Biochemist: The target is preprotein translocase subunit SecB from an unclassified Flavonifractor.

Target sequence: MSSTGNVESIVKLKHLYFDKINFWRSGAKVSANDLVLNFTKSYEFNEAHDGCLVRLECNIHDATNAIIRLSVSVTGEFLCSETNLVRRDQLLRKNTLAILFPYVRSQISLVTAQPELVPIVLPPMNIESVFENSEES

Starting minibinder: GTISLADLIEAFANPKNEKQFEKVIELMKEGSPGLSKDEHLEDYKLFLERYVEDEKLFDERIELFKKLYQ

Structure prediction before any mutation:
């Protein structure tokens, strides 16, 4: 596709892997309405600050933590060709999460498609909005 | 960031007015900025199919999405 003159990506995903997929259930019934989600993120920038390992983790559990527990964590290695340093930092911290979130969404849906469990499907959303009022790492 | 799944579902599946629905659409556009209107609509349908069982409500949400998406 890039050979056809398509728009060059400023933020490129070079490598991606799930570093954690943990799922446990007691077998008791649970409603999606009874579940709590927790998102965490982390960044490991290279020395040139034009690349970053970005990790996005979603934890899902019932309020008692005794019926169902799910953790999905993905890491992506990104490079950013933006030359403005402030904008480059913003892209590496924000757009990277937007790129990773669909992978987390898909994996959650896949893992929860189990007998006697209705799959958990997260809405398509800007994941950055979840972090705007929380501590960044 | 911690959030109730119920609150997230309610916000996206049952916006209370057109202003809230426009916000939902904006969040979807920001979260997947490379998708077309039809692709965002399909993504929204997949979400709604999971959580909205009332066919009339489902159809109403789809028509409103089409109307407000710009």
């Amino acid at each position: 596709m890039s050979s056809t003159g398509n728009v060059e990506s400023i933020v490129k995903l070079k490598h991606l892997y799930f570093d954690k997929i943990n799922f446990w259930r007691s077998g008791a019934k649970v409603s999606a309405n009874d579940l709590v989600l927790n998102f965490t993120k982390s960044y490991e920038f290279n020395e040139a600050h034009d690349g970053c390992l970005v990790r996005l983790e979603c934890n899902i559990h019932d309020a008692t933590n005794a019926i169902i527990r799910l953790s999905v964590s993905v890491t992506g290695e990104f490079l950013c060709s933006e030359t403005n340093l402030v904008r480059r930092d913003q892209l590496l911290r924000k757009n990277t999460l937007a790129i990773l979130f669909p992978y987390v969404r898909s994996q959650i849906s896949l893992v929860t498609a189990q007998p006697e469990l209705v799959p958990i499907v997260l809405p398509p959303m800007n994941i950055e909005s979840v972090f705007e009022n929380s501590e960044e790492s | 960031g911690t959030i109730s799944l119920a609150d997230l579902i309610e916000a996206f599946a049952n916006p209370k007015n057109e202003k809230q629905f426009e916000k939902v659409i904006e969040l979807m556009k920001e979260g997947s900025p490379g998708l077309s209107k039809d692709e965002h609509l399909e993504d929204y349908k997949l979400f709604l199919e999971r959580y909205v069982e009332d066919e009339k409500l489902f159809d109403e949400r789809i028509e409103l999405f089409k109307k407000l998406y710009q």

All structures and binding effects here are computed from modelled interfaces, not measured.

Could L5M boost the binder's predicted affinity?

Structural biologist: Yes, it is predicted to. In helix 1, methionine keeps leucine's packing against target A32, L35 and L37 and its backbone hydrogen bond to L35. It also reaches target L122, so a longer, flexible side chain may fill this hydrophobic patch better. L5M joins the parent.

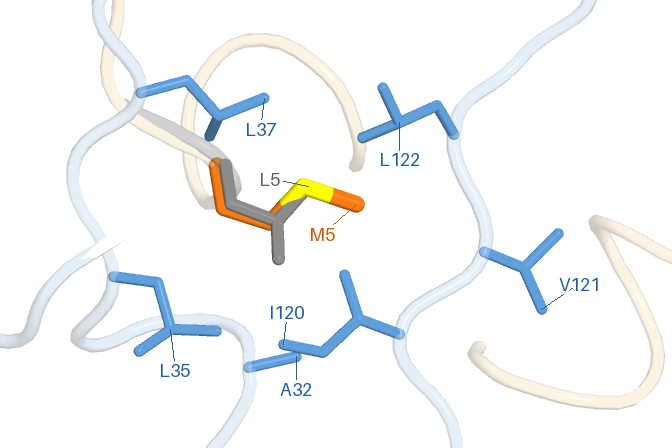
L5M, with the old side chain gray, the new one orange, and target residues including A32, L35, L37 and L122 blue. Here and below, any dashes link polar atoms that lie close in one sampled model; the text follows the consensus of the predictions, so the two can differ.

Biochemist: Does I9F+Y51V leave binding intact?

Structural biologist: No, it impairs predicted binding. Binder F9 gains packing against target A32 and P123, but valine in helix 3 loses tyrosine's contacts with target A32 and V121, including a hydrogen bond to the V121 backbone. That loss may outweigh the gain. The parent stays.

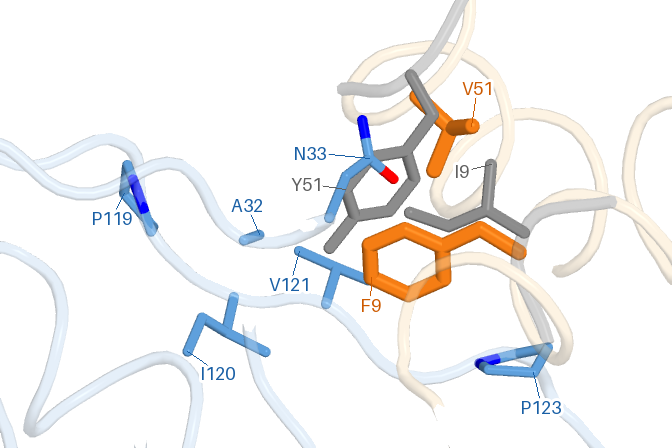
I9F+Y51V near target A32, V121 and P123.

Biochemist: With E30W, would the binder hold the target more firmly?

Structural biologist: No, less firmly in the prediction. Tryptophan in helix 2 touches target A98, N126 and E128 but gives up glutamate's hydrogen bond to N126. A bulky ring may suit this largely polar spot poorly, and the parent keeps E30.

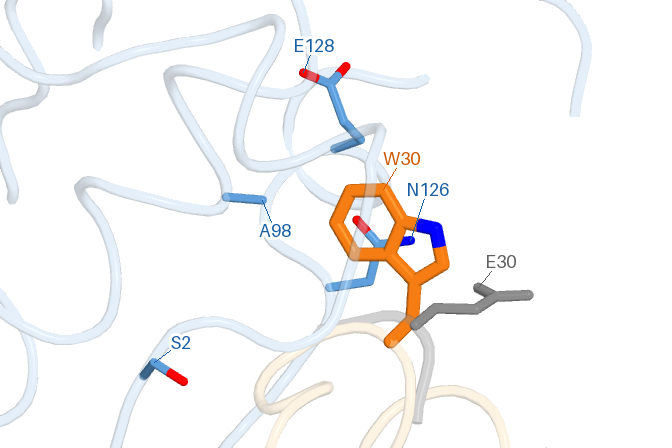
E30W beside target A98, N126 and E128.

Biochemist: Could M5A boost binding?

Structural biologist: No, it sharply reduces predicted binding. No reliable bound arrangement emerges, so the new contacts are unknown. Alanine is presumably too short to replace methionine among target A32, L35, L37 and L122. Methionine stays.

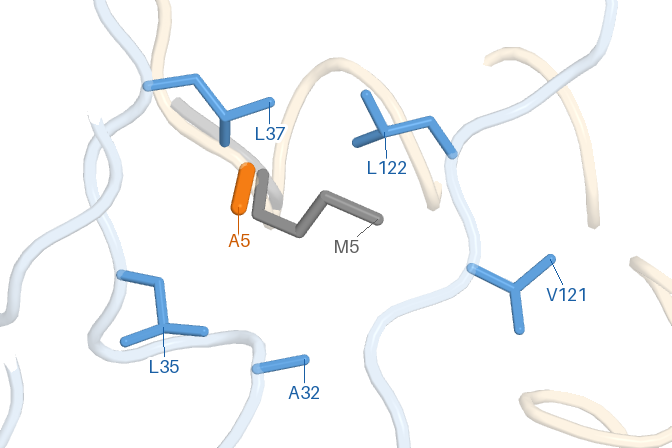
M5A with target A32, L35, L37 and L122.

Biochemist: Does L27D leave binding intact?

Structural biologist: Yes, and it is predicted to improve it. Both side chains in helix 2 only graze target P124, M125 and N126, and binder E30 stops packing against N126, so the contacts don't explain the gain. L27D is carried forward.

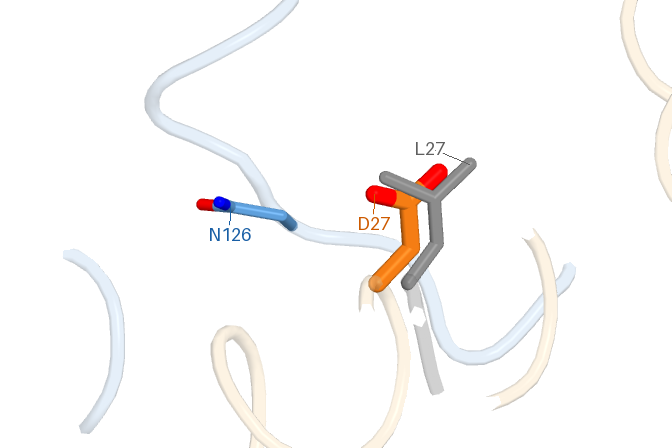
L27D next to target N126.

Biochemist: Would I9Y+D27M+R50Y give a firmer hold?

Structural biologist: No, the predicted hold is far weaker. Binder Y9 gains target A32 and P123, while binder M27 remains peripheral. In helix 3, Y50 lies against target P119 and V121 but loses arginine's contact with V118 and hydrogen bond to the P119 backbone. The binder's first strand also loses hydrogen bonds from G1 to target F39 and T2 to target N38, despite making other contacts. No single substitution can be blamed, and none is kept.

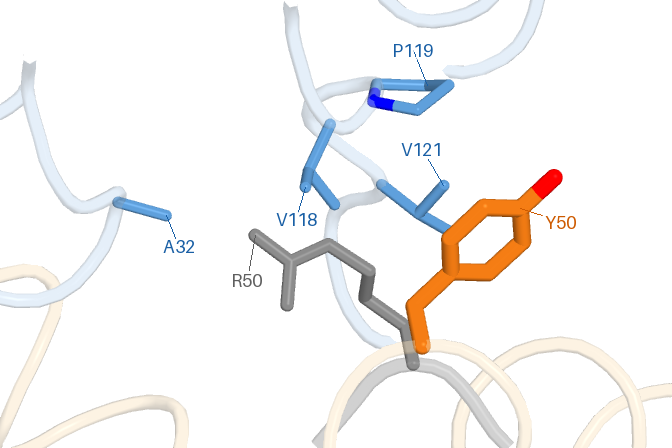
R50Y near target V118, P119 and V121.

Biochemist: Could S32E strengthen binding?

Structural biologist: No, predicted binding stays about level. The loop serine has no stable contact, whereas glutamate meets target F101, P102 and P124 and forms a salt bridge with R105. Binder E30 loses its hydrogen bond to target N126, which may offset this. The parent is unchanged.

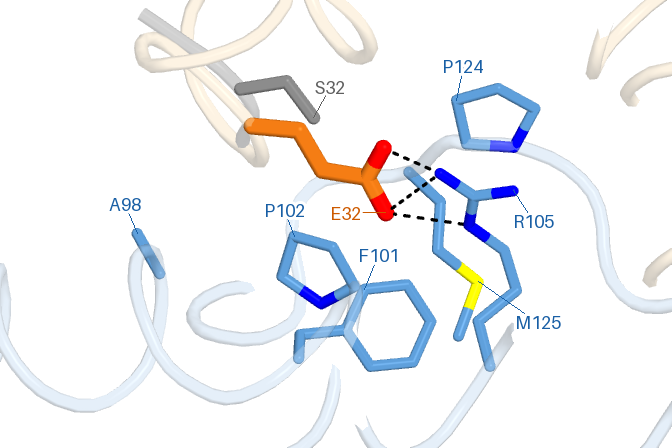
S32E with target F101, P102, R105 and P124.

Biochemist: Does I9E+F12Y preserve binding?

Structural biologist: No, it severely impairs predicted binding. In helix 1, E9 hydrogen-bonds to target N33, which isoleucine only brushes, and Y12 keeps phenylalanine's contacts with target P123 and M125. Binder Y51, however, loses packing against target A32 and V121. Added polarity beside these nonpolar residues may be costly, though the two effects can't be separated. Both are dropped.

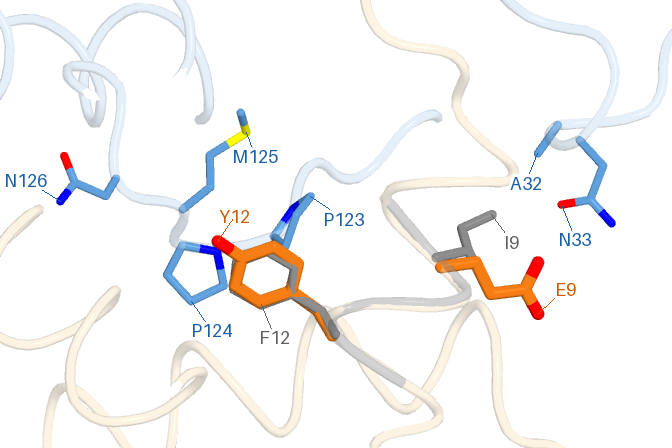
I9E+F12Y near target N33, P123 and M125.

Biochemist: With T2Y+M5Y, would the binder grip more firmly?

Structural biologist: No, less firmly, as modelled. Binder Y2 trades threonine's hydrogen bond to target N38 for packing against V36, N38 and H61. Binder Y5 keeps methionine's partners, adding target I120 and a hydrogen bond to the V121 backbone. Yet hydrogen bonds from binder G1 to target F39 and binder E30 to target N126 disappear, suggesting that the rings shift how the binder sits. The parent stands.

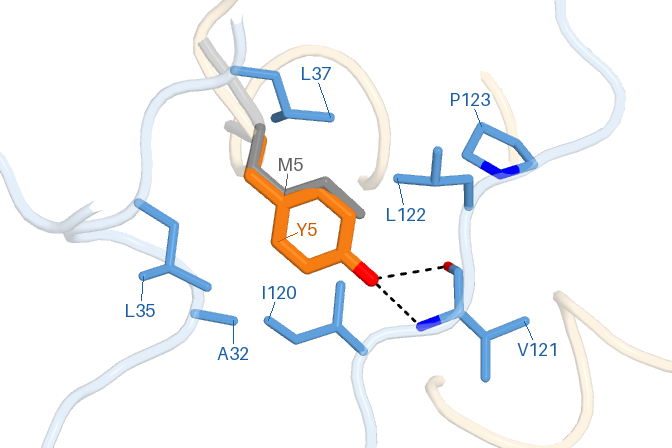
M5Y among target L35, L37, I120, V121 and L122.

Biochemist: Could L8V boost binding?

Structural biologist: No, it is expected to reduce it. Leucine in helix 1 spans target P123 and M125, while the shorter valine reaches only P123. The M125 contact seems to matter, and leucine stays.

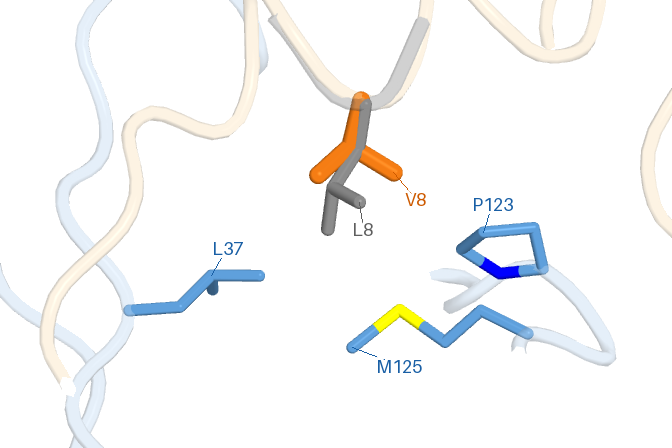
L8V beside target P123 and M125.

Biochemist: Does L8Y leave binding intact?

Structural biologist: No, predicted binding falls steeply. Tyrosine keeps leucine's contacts, adds target L37 and L122, and hydrogen-bonds to the P123 backbone, but binder F47 loses target L122. The ring may crowd its neighbors. With valine apparently too short, leucine looks well sized, and the parent retains it.

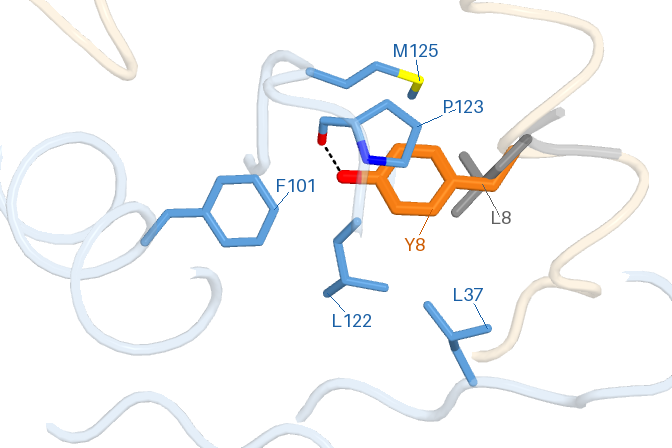
L8Y among target L37, L122, P123 and M125.

Biochemist: Would S4T+S32E make the binder hold on more firmly?

Structural biologist: Yes, more firmly in the prediction. Binder E32 again pairs with target R105 and meets F101, P102 and P124. In the strand, threonine skims target V36 as well as serine's neighbors L35 and L37, and binder I3 gains packing against target F39. Since S32E alone is neutral on the same parent, S4T appears to matter, alone or with it, perhaps because threonine favors strands. Both enter the parent.

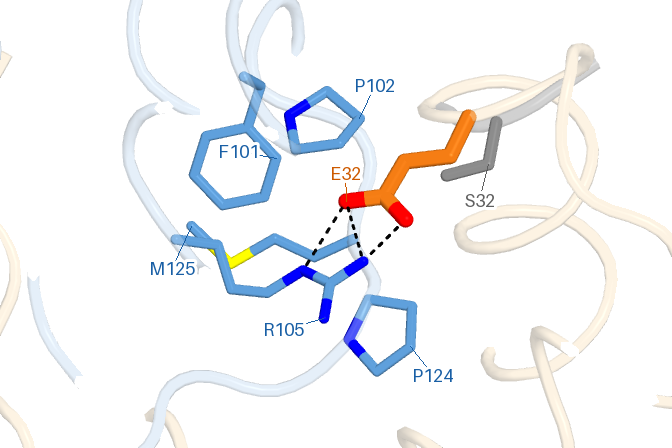
S32E near target F101, P102, R105 and P124.

Biochemist: Could A6G+D43L+R50Q raise predicted affinity?

Structural biologist: Yes, it is expected to. Binder G6 replaces alanine's packing against target N33 with a backbone hydrogen bond. In helix 3, L43 gives up aspartate's salt bridge to target R105 but still rests against R105 and P124, while binder E32 continues to pair with that charge. Binder Q50 keeps arginine's packing against target P119 and V121 and adds a hydrogen bond to the P119 backbone. Binder D27 also gains one to target S129. These bonds may help, but no substitution is isolated. All three carry forward.

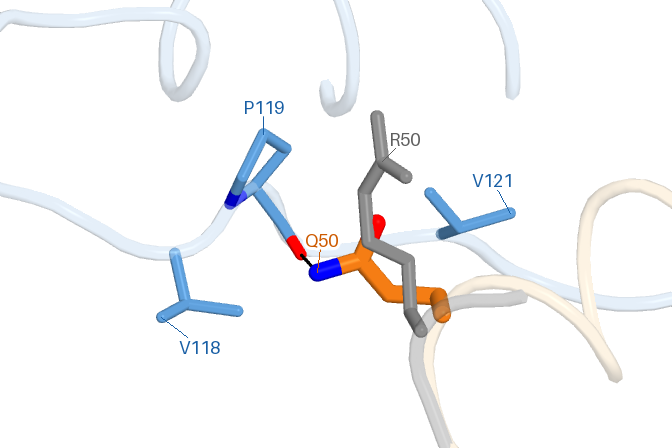
R50Q beside target V118, P119 and V121.

Biochemist: Does D27I+E32S preserve binding?

Structural biologist: No, it greatly impairs predicted binding. Isoleucine touches target M125 but cannot make aspartate's hydrogen bonds to S129 and the N126 backbone. Serine forfeits the salt bridge to target R105. Losing both polar anchors plausibly explains the drop, especially as binder L43 cannot balance that charge. Neither is kept.

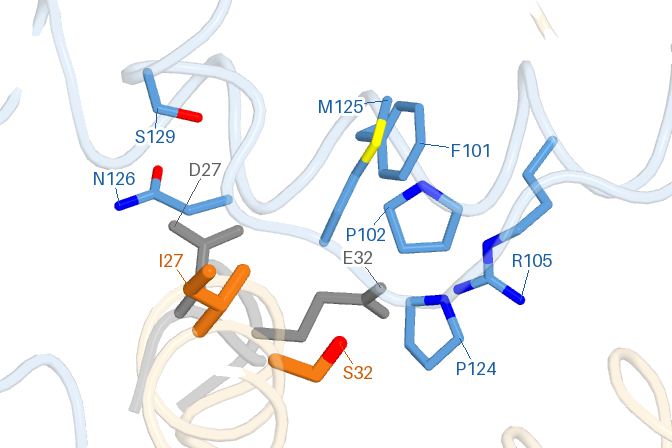
D27I+E32S with target R105, M125, N126 and S129.

Biochemist: With M28I, would the hold be firmer?

Structural biologist: No, it is expected to be less firm. Both residues in helix 2 contact target P124, but binder D27 loses its packing against target N126 and hydrogen bond to S129, while binder E30 picks up N126. The branched side chain may nudge the helix. Methionine stays.

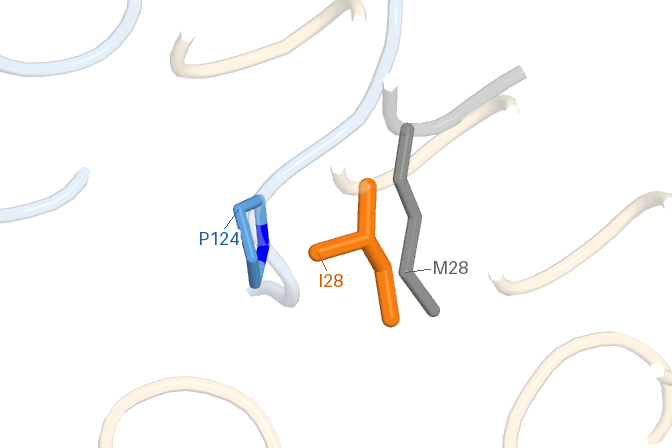
M28I against target P124.

Biochemist: Could I62L boost binding?

Structural biologist: No, computed binding stays about level. Neither residue makes lasting contact with the target from helix 4, which fits the lack of effect. The parent keeps isoleucine.

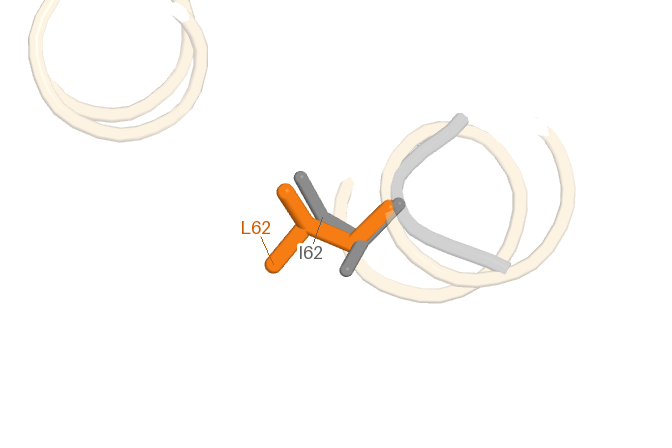
I62L, with no target residue close enough to draw.

Biochemist: Does F21M+L46I+E49N leave binding intact?

Structural biologist: No, it impairs predicted binding. Before and after, binder positions 21 and 49 lack stable target contacts, and 46 only grazes target V121. Binder D27 loses its side-chain hydrogen bonds to target N126 and S129, although its backbone and binder E30 now bond to N126. The effect is probably indirect, and the variant is dropped.

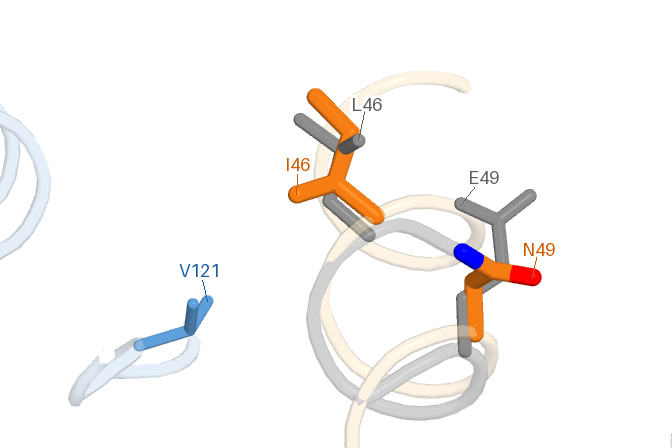
L46I+E49N with target V121.

Biochemist: Which design comes out best overall?

Structural biologist: The one carrying S4T+L5M+A6G+L27D+S32E+D43L+R50Q. It is predicted to bind far better than the start, with a confidently modelled interface.

Final sequence: GTITMGDLIEAFANPKNEKQFEKVIEDMKEGEPGLSKDEHLELYKLFLEQYVEDEKLFDERIELFKKLYQ

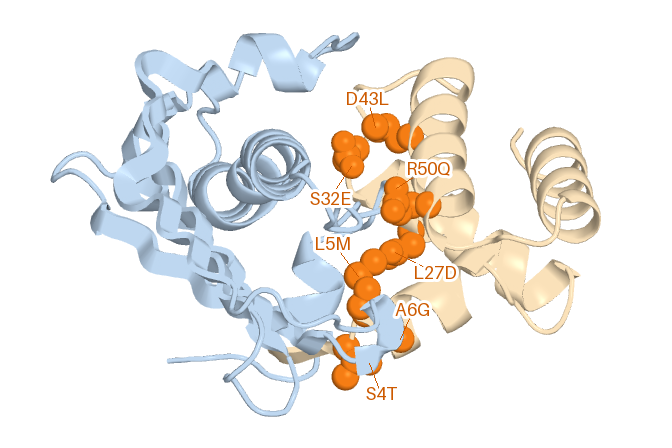
The final complex, with the target pale blue, the binder pale orange and side chains that differ from the start as orange spheres.

Biochemist: What does this target want from a binder?

Structural biologist: The predictions favor backbone pairing between binder G1, I3, M5 and G6 and target F39, L37, L35 and N33, respectively, with threonine at binder position 4. They also favor well-sized hydrophobic side chains: a flexible methionine at 5 reaching target L122, leucine at 8 and phenylalanine at 12 against target M125, and methionine at 28 on target P124. The binder's aromatic F47 and Y51 cover the target's V121 to P123 stretch.

Around that core, they favor polar anchors: binder D27 to target N126 and S129, binder E32 to target R105, and binder Q50 and Y51 to the target backbone at P119 and V121. Much of that evidence comes from combined substitutions.

They disfavor shrinking binder positions 5 or 8, putting large rings at 8 or 30, branching at 28, and removing the acidic residues at 27 and 32 together. Extra contacts from a bulky side chain often come at the expense of existing ones, so fit appears to count for more than size.